Side-chain swaps in a nanobody against a bacterial Fe(2+)-trafficking protein

The target is the probable Fe(2+)-trafficking protein of Koribacter versatilis.

Target sequence: MAHMVKCVKLGREAEGLEEPPFDSELGQKIYNNVSAEAWRGWTEHQKMLLNEYRLQPWKKEHQEFLVQQMEAYFFGEGSEAPKEFVPPSH

Starting nanobody, numbered sequentially along the chain: EVQLVESGGGLVQPGGSLRLSCAASGFTDGIYLDSWVRQAPGKGLEWVAVILWDGSQKDYVDSVKGRFTISRDNAKKSLYLQMNSLRAEDTAVYYCARYIIGGGAIEDFDAAVRGQGTLVTVSS

Predicted complex (target, then binder):
Amino acid sequence: MAHMVKCVKLGREAEGLEEPPFDSELGQKIYNNVSAEAWRGWTEHQKMLLNEYRLQPWKKEHQEFLVQQMEAYFFGEGSEAPKEFVPPSH
Amino acid sequence: EVQLVESGGGLVQPGGSLRLSCAASGFTDGIYLDSWVRQAPGKGLEWVAVILWDGSQKDYVDSVKGRFTISRDNAKKSLYLQMNSLRAEDTAVYYCARYIIGGGAIEDFDAAVRGQGTLVTVSS
Repeated sequence: MAHMVKCVKLGREAEGLEEPPFDSELGQKIYNNVSAEAWRGWTEHQKMLLNEYRLQPWKKEHQEFLVQQMEAYFFGEGSEAPKEFVPPSH
Repeated sequence: EVQLVESGGGLVQPGGSLRLSCAASGFTDGIYLDSWVRQAPGKGLEWVAVILWDGSQKDYVDSVKGRFTISRDNAKKSLYLQMNSLRAEDTAVYYCARYIIGGGAIEDFDAAVRGQGTLVTVSS
């Protein structure tokens, strides 16, 4: 049986993820509160961020930025890039 | 069930070449960061190469730049590592690893799905 959640992003009950997306407190919060549909929406938004900011997600600062954007996307005021964020020159 | 399976390891002479393969199965569509990680005898894990899901960006640890090439074939759901000009110091068990972007640092190898590894031995 599909895991159902009251999706905070969609504002309605929807089919959730089969398991937490990653093993952390944030991953569990997403599992409990974010639908599969909303997760796919984040995936598309994340592609835009990677391209727009030329992010290298294996770099710590870039990954931290993406985590901040993910948290804002689902649980905050929307997904906004801080104006002060400047990718490393290399 | 998500799974990564490495192959292509073996014994090779210094200066030789090997091509490692990694077959992915069970993963949902999405964006991932893929990596080759190695563990030399008696040493810790070290990432070697990384590639974005669409192949648009790649990076390597300095010790293999110019010698190793990471690539992927999305139609075959496969990840590759072409290793040229091999040296004794490249001897290690090589694992492929797949990370959900945002789930942890690349150095946090427990944050990745990893295969069982394939042994590469570079020896005369």

All structures and effects on binding described here are a prediction model's presumably sensible estimates, and none has been measured.

The first variant combines I31W in the binder's CDR1 with L52I in CDR2, and it ranks lower than the starting design. Originally, I31 rests against the target's helical residues T43, Q46 and K47, while L52 lies on its loop residues P57 and W58. After the swaps, the nanobody cannot be placed reliably. A bulky indole or a shifted branch point could spoil the fit, but neither swap can be blamed individually. The starting design remains the template, the best design so far and the basis of the next variant.

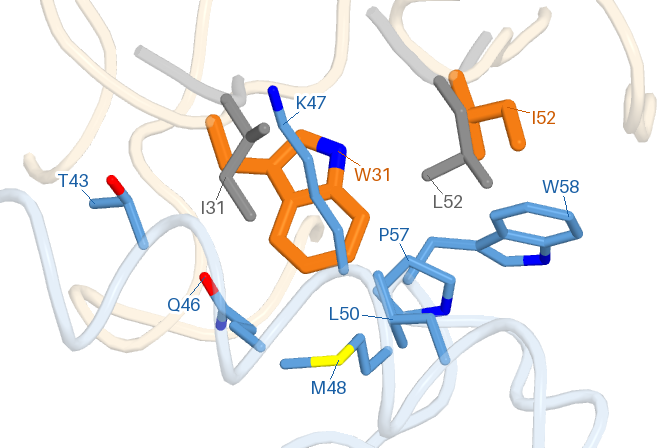
I31W and L52I near target T43, Q46, K47, P57 and W58, with old side chains gray, new ones orange and target residues blue. Here and below, any dashes link polar atoms that lie close in one sampled model; some don't hold up in repeat predictions, and the text doesn't count them.

Pairing I100T with I106L, both in CDR3, leaves the ranking about the same. Whereas I100 only grazes the target, T100 packs against target P21 and F22 and hydrogen-bonds to the backbone of P21. However, L106 nearly loses contact with target W58, and binder D59 gives up its hydrogen bond to that tryptophan. Gains and losses may cancel, and neither swap is kept.

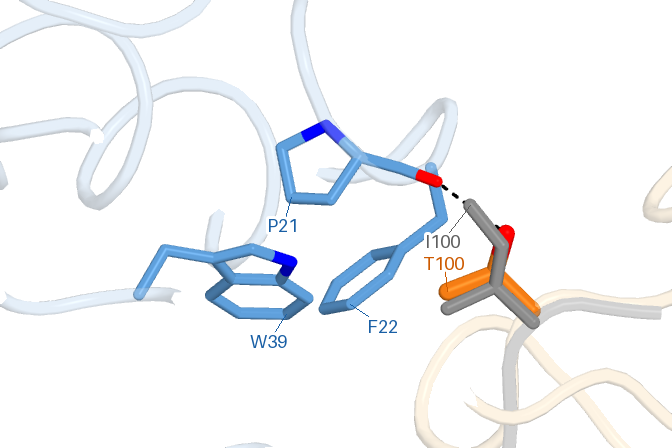
I100T beside target P21, F22 and W39.

A variant carrying V50M in CDR2 and I101Q in CDR3 is disfavored by the calculation. In the template, V50 touches target W58, and I101 lies against target Q46 and P57. The variant yields no trustworthy arrangement of the two proteins, so its contacts are unknown. Methionine may be too long, or glutamine too polar for a place that held an aliphatic side chain. The template stands.

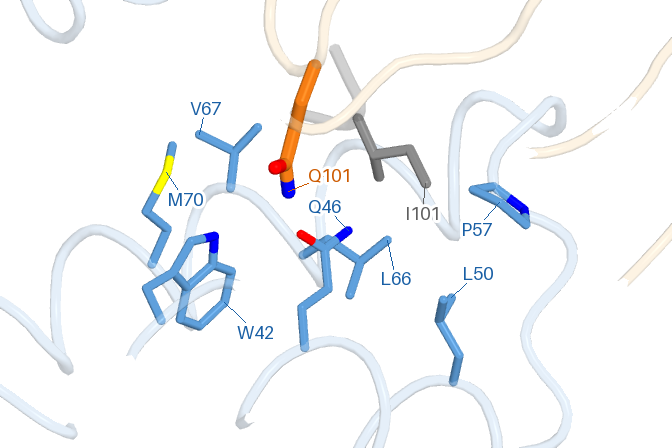
I101Q among target W42, Q46, L50, P57 and L66.

With D29P in CDR1 and A105P in CDR3, the nanobody is predicted to bind far more tightly. D29 has no lasting partner, but P29 sits against target P21. Likewise, A105 only brushes target Q63, whereas P105 leans on target K60. Elsewhere, binder L33 reaches target P57, and the backbone of binder E1 hydrogen-bonds to target E19. Removing a negative charge near the target's acidic loop may help, as may the added packing, although the pair does not show which swap matters more. Both enter the template.

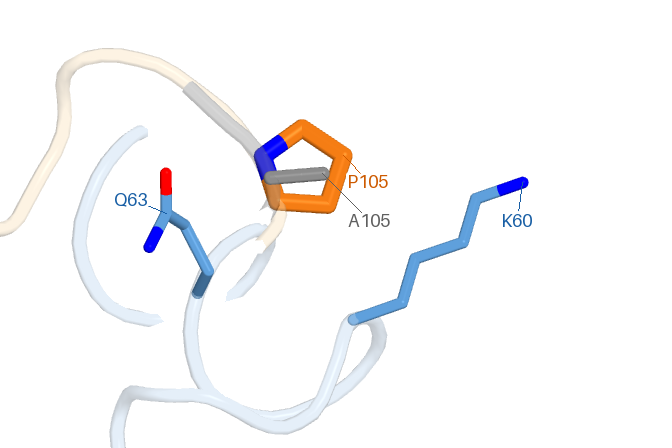
A105P next to target K60 and Q63.

On this new template, L33F in CDR1 is predicted to diminish binding. Phenylalanine meets the same target residues as leucine, P57 and W58, so the larger ring finds no new partner. Binder I106 gains contact with target Q63, but binder I31 leaves target K47 and binder E1 loses its hydrogen bond. The extra bulk may shift the nanobody's seating, and leucine stays.

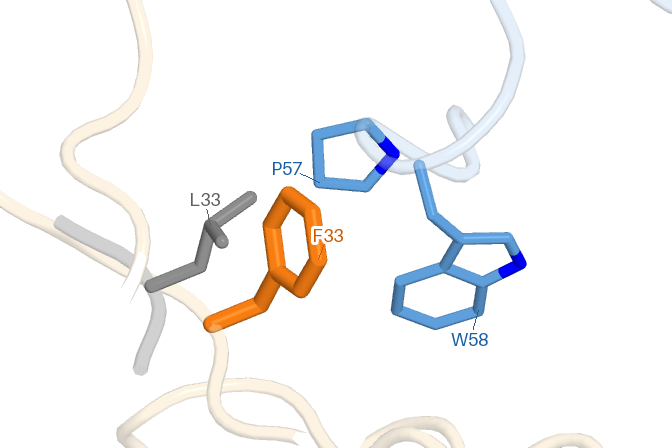
L33F against target P57 and W58.

The CDR3 swap G103F ranks lower than the template. Glycine lies at the edge of contact with target F22 and Q63, while phenylalanine spreads over target F22, D23 and S24. The added packing does not explain the decline. Perhaps the loop needs the backbone freedom of glycine, or covering the polar D23 and S24 with a ring is costly. G103 is retained.

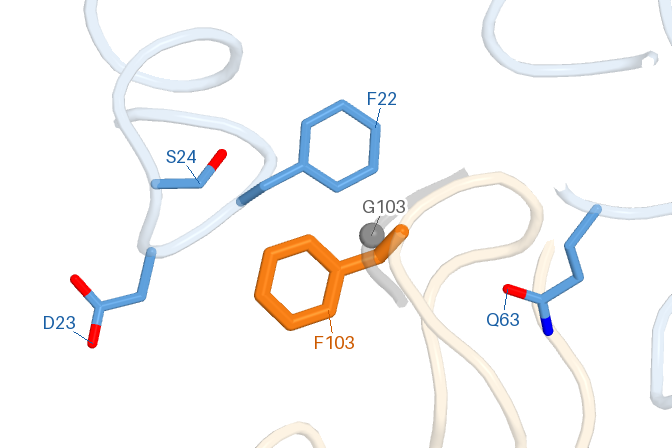
G103F with target F22, D23, S24 and Q63.

Q57E, in CDR2, is predicted to be damaging. The binder's glutamine hydrogen-bonds to the backbone of target L55 and rests on target W58. Glutamate keeps the packing and forms a salt bridge with target R54, but the backbone bond disappears, as does the bond from binder D59 to target W58. An amide can donate a hydrogen bond where a carboxylate cannot, and the new charge pair apparently fails to make up the difference. The swap is dropped.

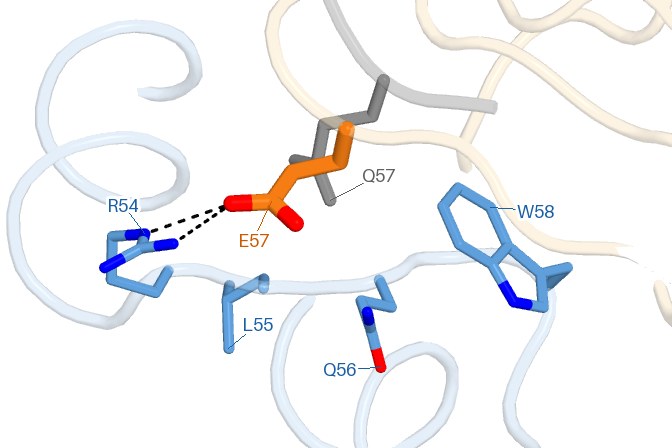
Q57E alongside target R54, L55, Q56 and W58.

Shortening a CDR3 side chain with I106V is predicted to be tolerated, with little change in rank. Valine lies against target W58 just as isoleucine does, which suggests that the extra carbon is dispensable for this contact. With no advantage to the swap, the template keeps I106.

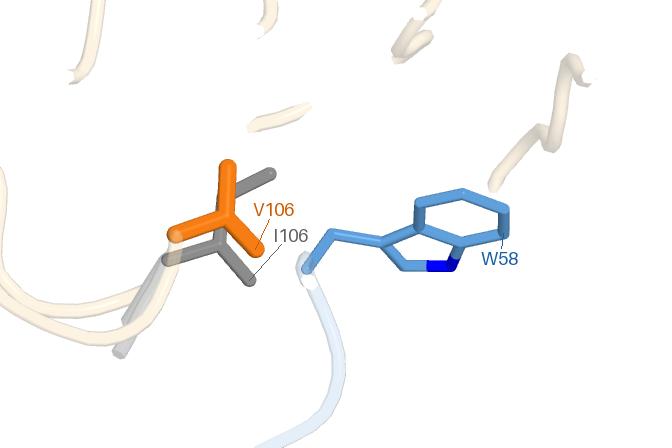
I106V beside target W58.

The variant Q57M ranks slightly lower. Methionine preserves the contact with target W58 but cannot reproduce the hydrogen bond to the backbone of target L55. The backbone bonds from binder E1 to target E19 and from binder G104 to target Q63 also lapse. Both replacements for Q57 thus lose the L55 bond and lose ground, suggesting that the amide is useful. Glutamine remains.

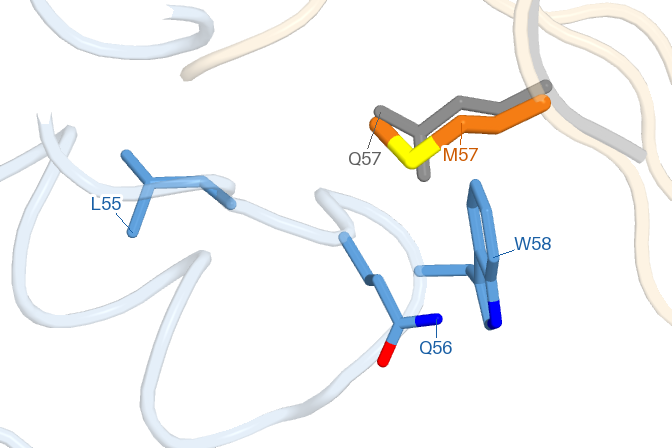
Q57M near target L55, Q56 and W58.

P105G makes no appreciable difference to predicted binding. The binder's proline contact with target K60 goes, and glycine merely skims target Q63, while binder I100 picks up target P21. Since the most flexible residue can replace the most constrained, neither rigidity here nor the K60 contact seems essential. This hints, without proving it, that D29P supplies much of the earlier gain. P105 stays in the template.

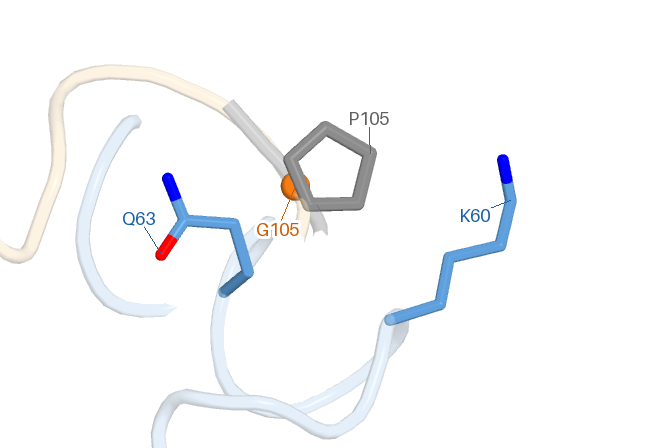
P105G with target K60 and Q63.

Together, P29F in CDR1 and K58M in CDR2 rank about level with the template. F29 lies against target E19, whereas the proline lies against target P21. The binder's K58 hardly reaches the target's W58, and its methionine replacement has no consistent partner, although binder W47 now touches that tryptophan. The contacts seem rearranged without net benefit, and neither swap is adopted.

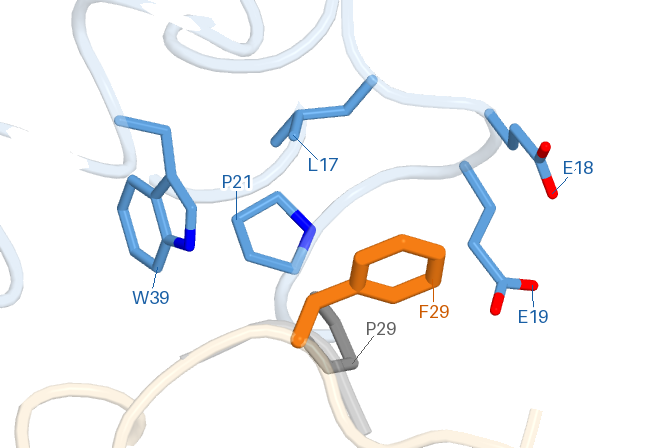
P29F, from the paired swap, near target L17, E18, E19, P21 and W39.

P29F alone is also predicted to be neutral. Here the ring covers target L17 and P21, while binder I100 loses target F22 and binder E1 loses its bond to target E19. Proline is therefore not the only acceptable residue at binder position 29, and K58M probably has little effect in the preceding pair. The template is unchanged.

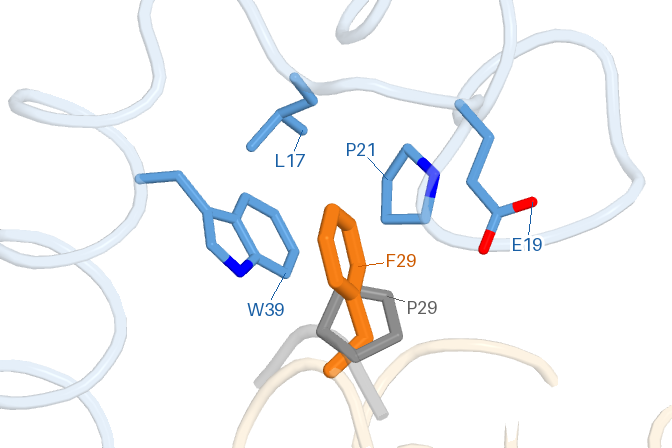
P29F as a single swap, with target L17, E19, P21 and W39.

At the same position, P29M is predicted to bind far more weakly. Methionine touches target L17, E19 and P21, and its backbone hydrogen-bonds to target W39. Farther away, however, binder W53 leaves target K47, and binder Q57 loses its bond to the backbone of target L55. Size alone is an unlikely cause, since phenylalanine is tolerated. The local gains may instead come at the expense of the fit of CDR2. P29 is kept.

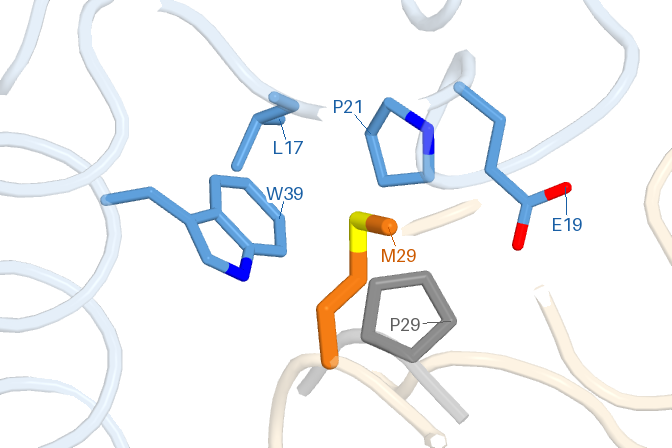
P29M among target L17, E19, P21 and W39.

The calculation disfavors the neighboring CDR1 swap, G30W. Glycine makes only glancing contact with target W39 and T43, whereas tryptophan stretches across target L17, E19, P21 and W39. Meanwhile, binder I100 parts from target F22, and the backbone of binder I101 loses a hydrogen bond to target Q46. Making room for the indole may displace CDR3, and the template keeps its glycine.

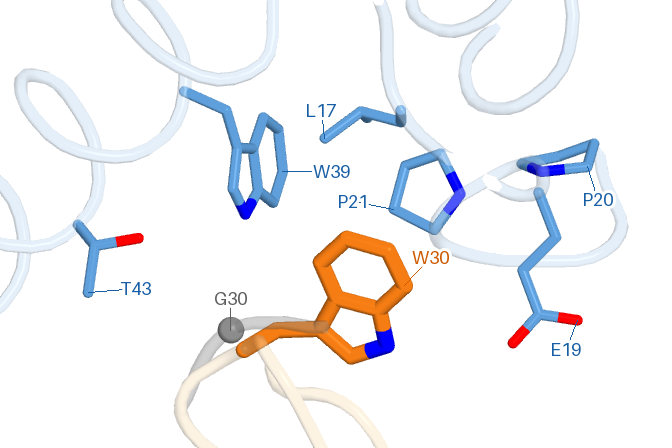
G30W with target L17, E19, P21, W39 and T43.

G104N, in CDR3, is predicted to boost binding. Glycine can offer only its backbone, which hydrogen-bonds to target Q63. Asparagine adds a side-chain bond to the backbone of target D23, and the backbone of binder G103 now bonds to Q63. A short amide plausibly suits this site because it can pair with the exposed backbone of a loop. The bond from binder E1 to target E19 is lost even in this improved variant, so it appears dispensable. N104 joins the template.

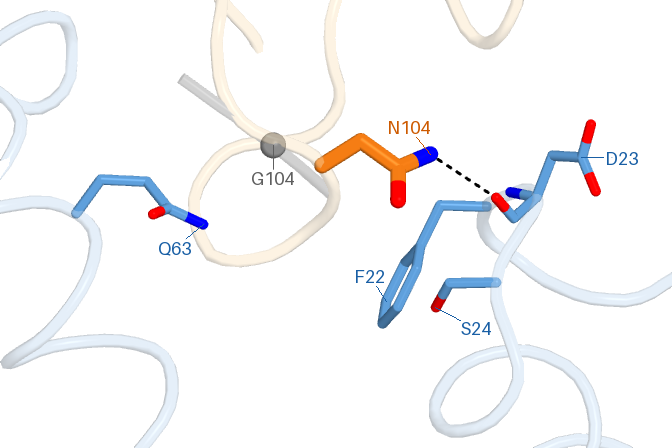
G104N beside target F22, D23, S24 and Q63.

The variant I101W ranks far lower than this updated template. The binder's isoleucine fits against target Q46 and P57, with its backbone hydrogen-bonded to Q46. With tryptophan, no dependable model of the complex emerges. The indole is probably too large for the space between the target's helix and loop, though there are no new contacts to confirm this. Isoleucine stays.

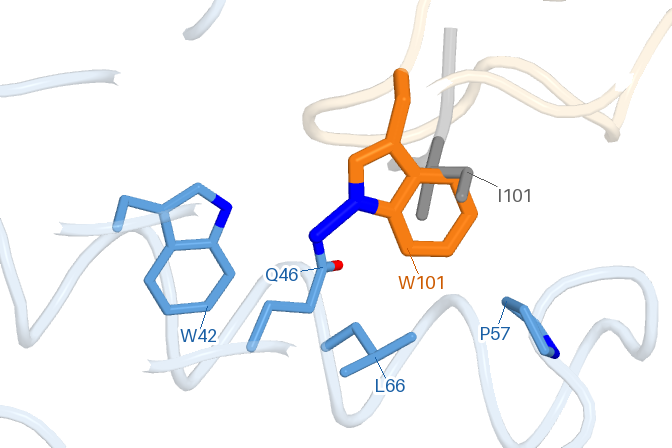
I101W near target W42, Q46, P57 and L66, with the old binder superimposed on the new pose.

In CDR1, I31L is predicted to be slightly advantageous. Isoleucine contacts target Q46 and K47, and leucine keeps both while also reaching target T43. The backbone of binder P29 gains a hydrogen bond to target W39 as well. Moving the branch one carbon outward may let a side chain of the same size follow the helix surface more closely. The swap is carried forward.

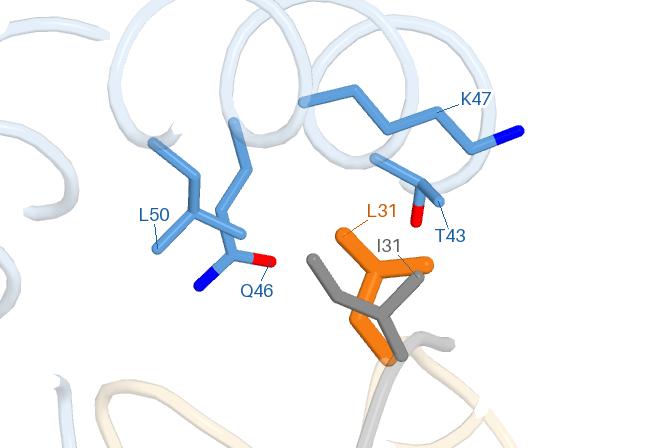
I31L against target T43, Q46, K47 and L50.

The best design overall carries D29P, I31L, G104N and A105P. It ranks far higher than the start, and its interface is predicted with moderate confidence.

Final sequence: EVQLVESGGGLVQPGGSLRLSCAASGFTPGLYLDSWVRQAPGKGLEWVAVILWDGSQKDYVDSVKGRFTISRDNAKKSLYLQMNSLRAEDTAVYYCARYIIGGNPIEDFDAAVRGQGTLVTVSS

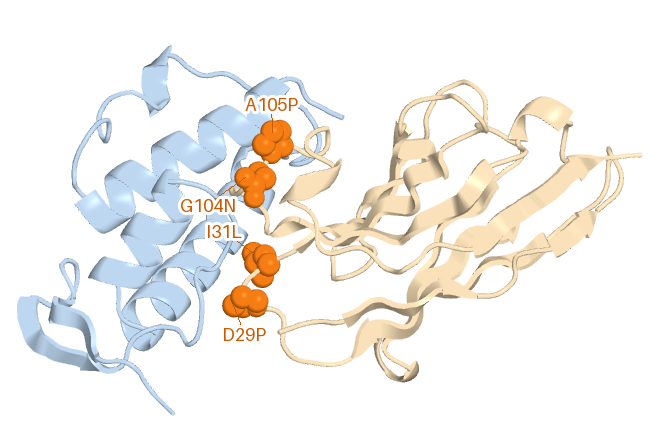
The final complex, with the target pale blue, the binder pale orange and the side chains that differ from the start shown as orange spheres.

The predictions favor a binder that surrounds the target's W58 with medium-sized aliphatic side chains at positions 33, 50, 52 and 106, with L33 and L52 also covering target P57. Valine serves about as well as isoleucine at 106. Polar residues complete this patch: binder D59 hydrogen-bonds to W58, and binder Q57, preferred over glutamate and narrowly over methionine, bonds to the backbone of target L55. Along the target helix from T43 to L50, the favored design places leucine at 31, tryptophan at 53 and isoleucine at 101.

Toward the target's P21 to D23 loop and Q63, the calculation favors proline or phenylalanine at binder position 29, glycine at 103 and asparagine at 104, while 105 accepts proline or glycine. It disfavors methionine at 29 and the aromatic swaps at 30, 33, 101 and 103. Extra contact alone is a poor guide for this target, and a new side chain is best judged by whether the existing packing and backbone hydrogen bonds are predicted to survive around it.